Scientist: The target is a prefoldin subunit from Trypanosomatidae. Its site consists of strands and neighbouring helices, and our minibinder lies along one strand's edge.

Target: MQQVHPDIKKLNDLLRPILKELQEIGDKKGKLIEARRQLGGQKNENELVRDELNKLEPDATVYKLIGPALVPQDQSDAKTIIGNRLDYISGEIKRSDTSIAELDRKEVELQKKAQDLYRKMQERQAQLIQQQQQQQEH

Starting binder: MSKEDIELLEQLARLLKDKFPDVTIFYIAREGGMADEVVVSDDEPPTEELRKAIEALAASVRKLAEIKASGVSEEEFVRRGKKVVEEFRKFLQ

Predicted structure:
Amino acid sequence: MQQVHPDIKKLNDLLRPILKELQEIGDKKGKLIEARRQLGGQKNENELVRDELNKLEPDATVYKLIGPALVPQDQSDAKTIIGNRLDYISGEIKRSDTSIAELDRKEVELQKKAQDLYRKMQERQAQLIQQQQQQQEH
Amino acid sequence: MSKEDIELLEQLARLLKDKFPDVTIFYIAREGGMADEVVVSDDEPPTEELRKAIEALAASVRKLAEIKASGVSEEEFVRRGKKVVEEFRKFLQ
């Protein structure tokens, strides 16, 4: 293990937990984005059904599986069932988007803190080099 | 829809419902014809396994409607329809 100046080690010790938290945020965002993608697909599928139900001629029949049997169902009841499902899915999407936005804001905050620590490390390293050069010239 | 149409469509829907008990299944039939569209909804986002099963069900329903539209006899429709149901059963296994 190479020896490092205590001031540089102190700054690196402050940086390490920030970088770990950034990695954790990235992992959480990845999972939320995948779940959000699947919700979007589900919403698209149900929107297609809603649109088809809205276009149905009065003589079209909707059948729902109830227990072991297919049962004819009023078009208005079927539209209500699909509409309620879409409202639920849209709510889940909104919650997911809010969570992703919150993680994005935290990520930006932590990236800024990491950048500040890197800048301080660079400044301290430059000072140490300058001090070493002055001592050697004396 | 005829009794035979309904029985084949019931068998397909029951197969999906048996494996995924929380789904809601609708068929849509137009102008008194055989159903050729299906909607499956769940309370939660679908798993990849369920998504593939829904696609297979929809394909099976469309295949039954295509056989009916081809004008084959009722006996031939039932014979070919039973094969469609068996193929879907095997897909789910």

Colleague: Every structure and binding effect we discuss is computed, not measured. Each mutant is built on, and compared with, the incumbent, the best design so far. Edited residues are the binder's; the residues they touch are the target's.

Scientist: Take tryptophan in place of Arg30 and arginine in place of Glu31, loop residues that graze Leu56, Asp59 and Ala60. Does that reduce affinity?

Colleague: Yes, predicted affinity falls sharply, and no reliable pose emerges. Such light contacts don't explain the loss.

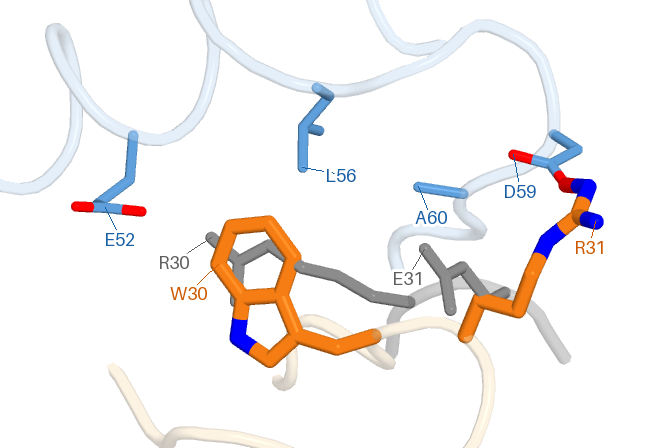
Tryptophan in place of Arg30 and arginine in place of Glu31, with old side chains gray, new ones orange, and target Leu56, Asp59 and Ala60 blue. Each close-up shows one of several predicted models, with close polar atoms joined by dashes; some don't hold up in repeat predictions, and the text doesn't count them.

Scientist: In the first helix, Glu10 touches Ala69 and Leu70 and hydrogen-bonds to Leu70's backbone. In the first strand, Phe26 nestles against Val62, Lys64, Ile81 and Ile82. Which way does binding move with aspartate in place of Glu10 and serine in place of Phe26?

Colleague: Far downward, the prediction says, with no dependable pose. Shorter reach or lost hydrophobic packing could be responsible.

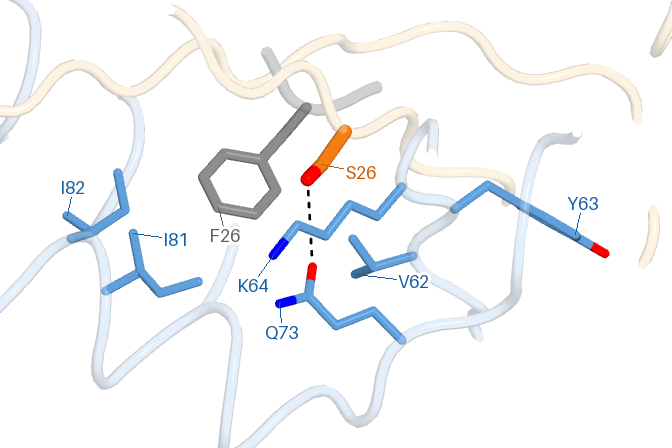
Serine in place of Phe26, with target Val62, Lys64, Ile81 and Ile82.

Scientist: First-strand Tyr27 pairs backbones with Tyr63 and leans on Leu70. A verdict on isoleucine in place of Tyr27, with lysine in place of Glu10?

Colleague: Decline, as modelled. The pose is uncertain. Lysine may forfeit glutamate's hydrogen bond, but this mutant cannot separate the edits.

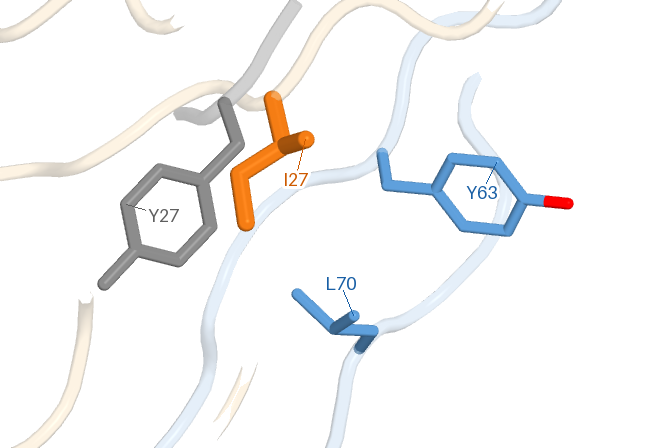
Isoleucine in place of Tyr27, with target Tyr63 and Leu70.

Scientist: First-helix Arg14 rests on Pro68 and hydrogen-bonds to its backbone. Does threonine in place of Arg14, with proline in place of Tyr27, reduce affinity?

Colleague: Yes, computed affinity drops greatly, without a convincing pose. Proline has no backbone amide hydrogen, so strand pairing may suffer.

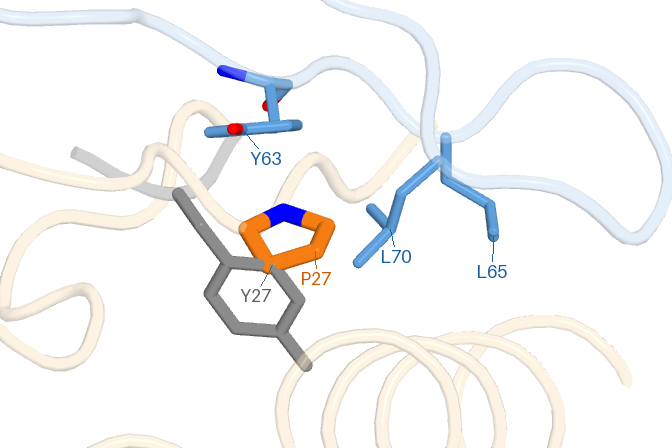
Proline in place of Tyr27, overlaid on the incumbent's pose, with target Tyr63, Leu65 and Leu70.

Scientist: Second-strand Ser41 hydrogen-bonds to Asn46 and touches Arg85. Where does threonine in place of Ser41 move binding?

Colleague: Predicted binding stays about level. Threonine touches Ile82 and Arg85 and shifts the hydrogen bond to Arg85, apparently an even trade.

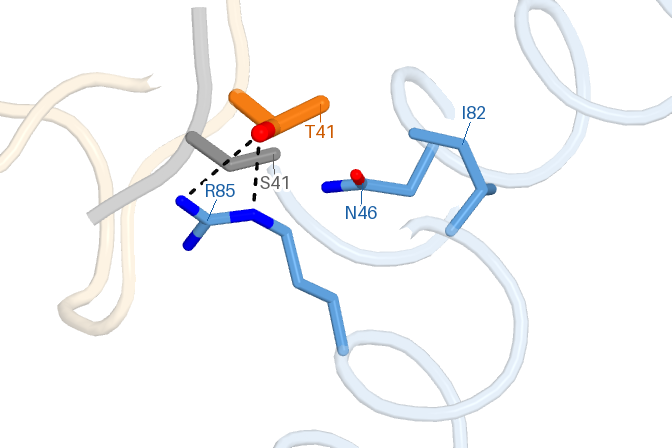
Threonine in place of Ser41, with target Asn46, Ile82 and Arg85.

Scientist: Second-strand Val39 sits against Val49. A verdict on leucine in place of Val39, with proline in place of Tyr27?

Colleague: Decline, predicted to be large. No pose is trustworthy, and proline is again a suspect.

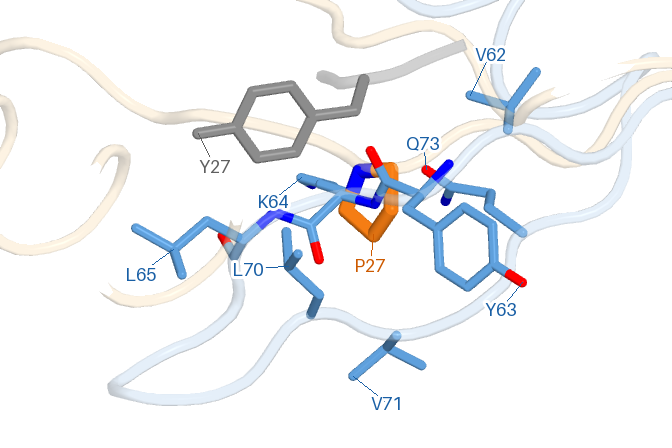
Proline in place of Tyr27, overlaid on the incumbent's pose, with target Val62, Tyr63, Lys64 and Leu70.

Scientist: Second-helix Arg51 forms a salt bridge with Glu45. Does tryptophan in place of Arg51, with isoleucine in place of Phe26, reduce affinity?

Colleague: Yes, modelled affinity decreases, and placement is unclear. Losing either the bridge or the ring's packing might explain it.

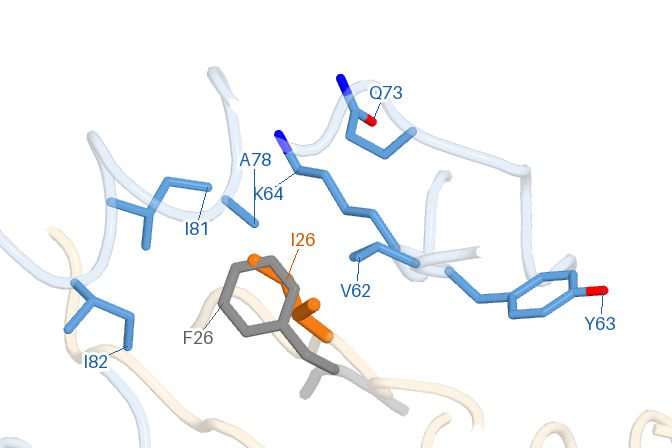
Isoleucine in place of Phe26, with target Val62, Lys64, Ile81 and Ile82.

Scientist: Which way does binding go with lysine in place of Glu31, beside Asp59, and tryptophan in place of Ser41, Asn46's partner?

Colleague: Neither way appreciably, by prediction. Lysine brushes Asp59 and Ala60, while tryptophan lies against Ile81 and Arg85. That packing may offset the lost hydrogen bonds, including binder Thr24's to Arg85.

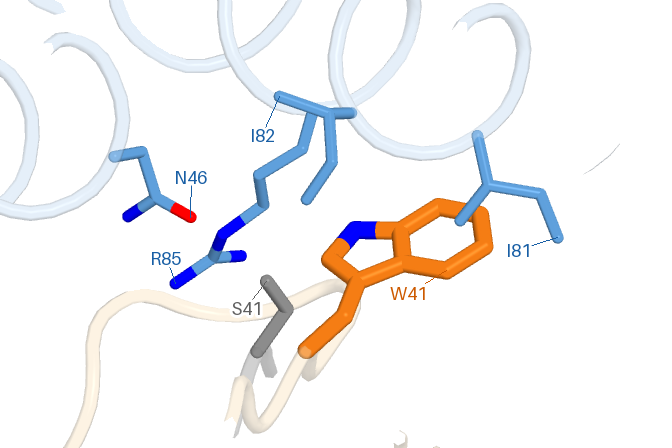
Tryptophan in place of Ser41, with target Asn46, Ile81 and Arg85.

Scientist: First-helix Ala13 and first-strand Ile25 both touch Leu65, and Ile25 pairs with its backbone. A verdict on glutamate in place of Ala13 and methionine in place of Ile25?

Colleague: Decline, computed as steep, with no credible pose. A charge beside leucine, or a more flexible side chain, may spoil the packing.

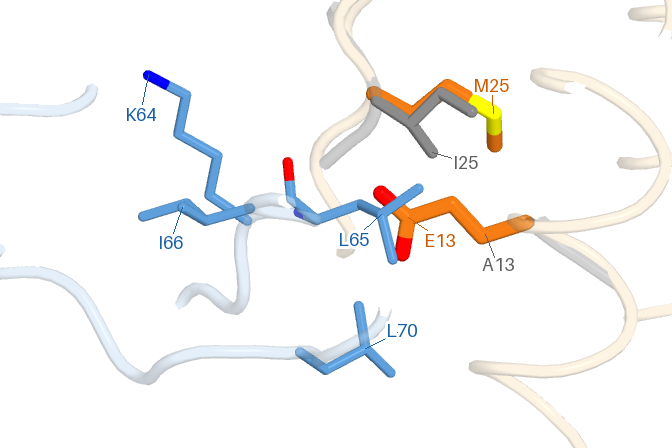
Glutamate in place of Ala13 and methionine in place of Ile25, overlaid on the incumbent's pose, with target Lys64, Leu65 and Ile66.

Scientist: Does proline in place of Tyr27 alone, opposite Tyr63, reduce affinity?

Colleague: Yes, predicted affinity plunges and the pose is unresolved. Proline is sufficient for that, probably because it disrupts backbone pairing.

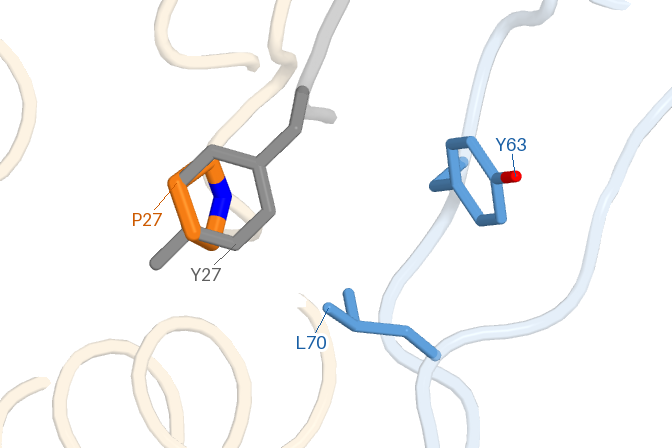
Proline in place of Tyr27, overlaid on the incumbent's pose, with target Tyr63 and Leu70.

Scientist: First-strand Thr24 hydrogen-bonds to Arg85. Where does binding go with glutamine in place of Thr24 and leucine in place of Glu10?

Colleague: Far downward in the prediction, without a reliable pose. Leucine's side chain cannot hydrogen-bond to Leu70, though glutamine may also contribute.

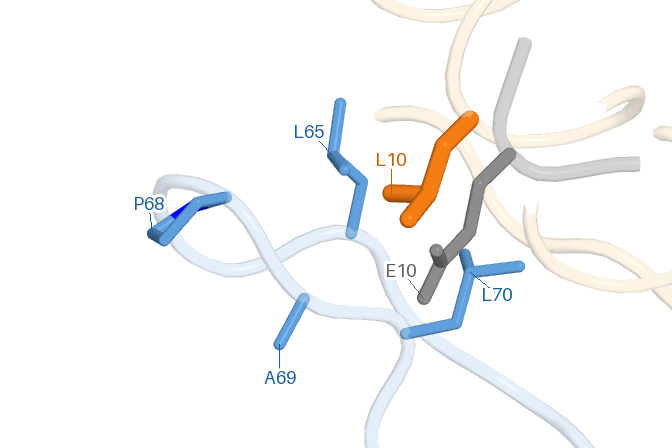
Leucine in place of Glu10, with target Ala69 and Leu70.

Scientist: Loop residue Asp43 forms a salt bridge with Arg85. A verdict on valine in place of Asp43, with histidine in place of Arg30?

Colleague: Decline, as computed. Placement is doubtful. The missing bridge is a plausible cause, but histidine isn't excluded.

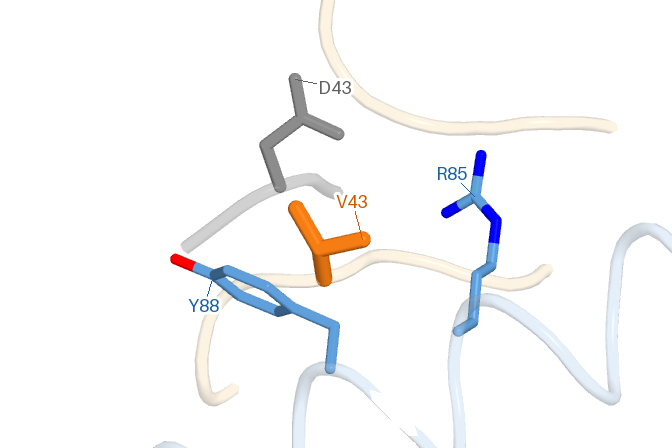
Valine in place of Asp43, with target Arg85 and Tyr88.

Scientist: First-strand Ala29 pairs backbones with Thr61 and touches Tyr63. Does tyrosine in place of Ala29, with aspartate in place of Ser41, reduce affinity?

Colleague: Yes, expected affinity decreases, with no clear pose. Tyrosine may crowd the strand, though the edits are confounded.

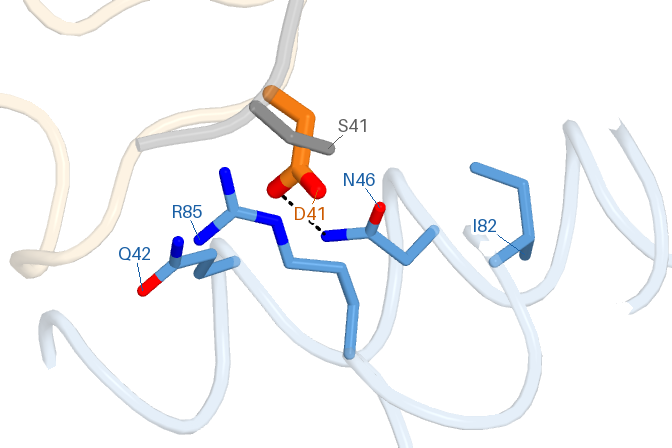
Aspartate in place of Ser41, with target Asn46 and Arg85.

Scientist: Which way does binding move with arginine in place of Val39, Val49's neighbour?

Colleague: Upward, as predicted, making this the incumbent. Arginine keeps the Val49 contact and reaches Glu52, forming a salt bridge that probably helps.

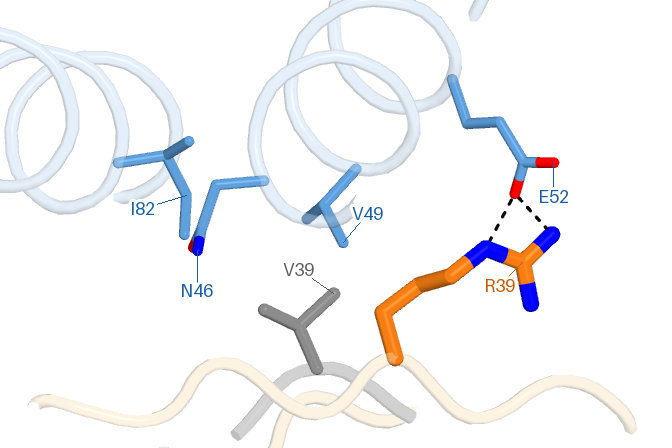
Arginine in place of Val39, with target Val49 and Glu52.

Scientist: A verdict on isoleucine in place of Tyr27 and leucine in place of Ala29, which pair with Tyr63 and Thr61?

Colleague: Decline, in the model. Both backbone pairings and the Leu70 contact survive, so the contacts don't explain it.

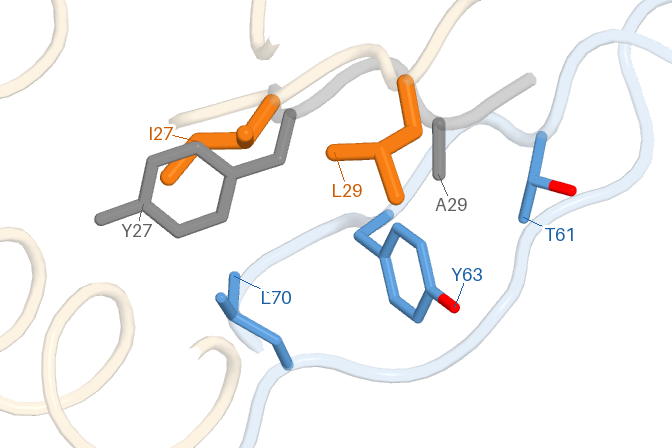
Isoleucine in place of Tyr27 and leucine in place of Ala29, with target Thr61, Tyr63 and Leu70.

Scientist: Loop residue Glu44 hydrogen-bonds through its backbone to Gln42. Does lysine in place of Glu44, with threonine in place of Arg14 beside Pro68, reduce affinity?

Colleague: No, predicted affinity increases, and both edits join the incumbent. Threonine only skims Leu65 and Pro68, and lysine Gln42, but binder Asp42 gains a backbone hydrogen bond to Asn46. The binder may settle differently; neither edit alone can take credit.

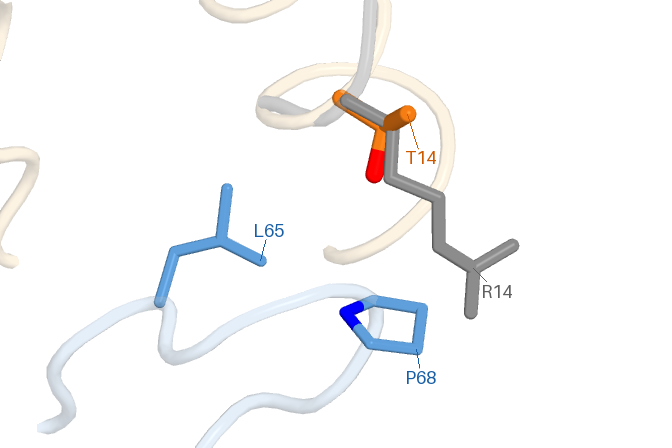
Threonine in place of Arg14, with target Leu65 and Pro68.

Scientist: On the second strand, Arg39 bridges to Glu52, and Asp42's backbone bonds to Gln42 and Asn46. Where do leucine in place of Arg39 and isoleucine in place of Asp42 move binding?

Colleague: Upward, as computed, so both enter the incumbent. Leucine meets Val49, Glu52 and Leu53; isoleucine keeps the backbone bonds and rests against Gln42 and Glu45. Together, their packing seems to outweigh the costs: the bridge goes, binder Glu37 nears the like-charged Glu52, binder Phe26 leaves Ile81, and binder Ser41 loses a backbone bond to Arg85.

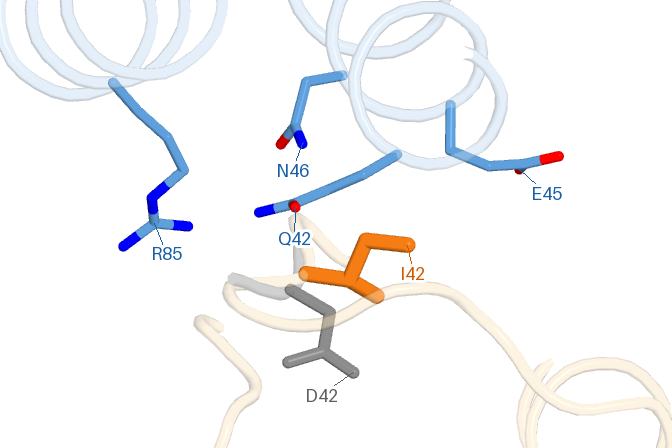
Isoleucine in place of Asp42, with target Gln42, Glu45 and Asn46.

Scientist: A verdict on isoleucine in place of Tyr27 alone, against Tyr63 and Leu70?

Colleague: None; predicted binding is about the same, and the incumbent stays. Isoleucine preserves both contacts, though binder Leu39 leaves Val49. This suggests binder Lys10 and Leu29 caused the earlier declines alongside isoleucine, although the backgrounds differ.

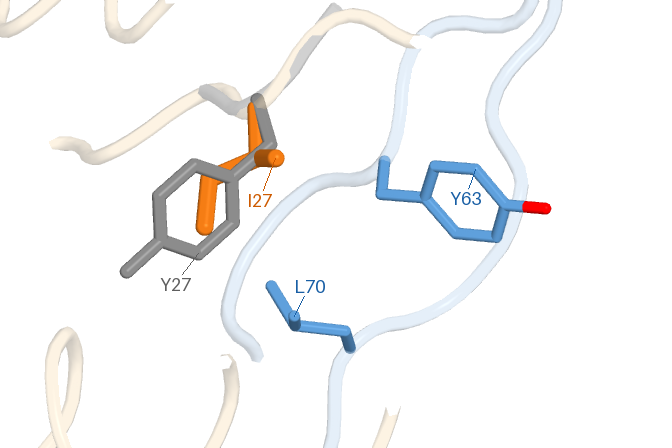
Isoleucine in place of Tyr27, with target Tyr63 and Leu70.

Scientist: Which design is best overall?

Colleague: The incumbent carrying Thr14, Leu39, Ile42 and Lys44, predicted to bind far better than the start, with a confidently modelled interface.

Its sequence: MSKEDIELLEQLATLLKDKFPDVTIFYIAREGGMADEVLVSIDKPPTEELRKAIEALAASVRKLAEIKASGVSEEEFVRRGKKVVEEFRKFLQ

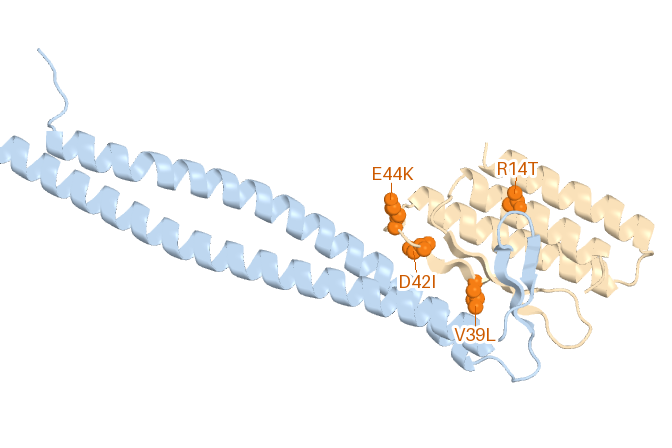
The whole final complex, target pale blue and binder pale orange, with side chains changed from the start as orange spheres.

Scientist: What does this target want from a binder?

Colleague: The predictions favor an unbroken strand, with binder positions 25, 27 and 29 pairing with target Leu65, Tyr63 and Thr61. Position 27 accepts tyrosine or isoleucine, but avoid proline. Against the target's helix, they favor a longer side chain than valine at binder position 39, best as leucine alongside hydrophobic Ile42. Position 41 is fairly tolerant, and Thr14 with Lys44 helps as a pair.

Less certainly, since these edits come in pairs, they favor keeping the binder's aromatic Phe26, hydrogen-bonding Glu10 and Thr24, and the salt bridges from Asp43 and Arg51 to target Arg85 and Glu45. On the same evidence, keep binder Arg30, and avoid charge at position 13 and bulk at 29.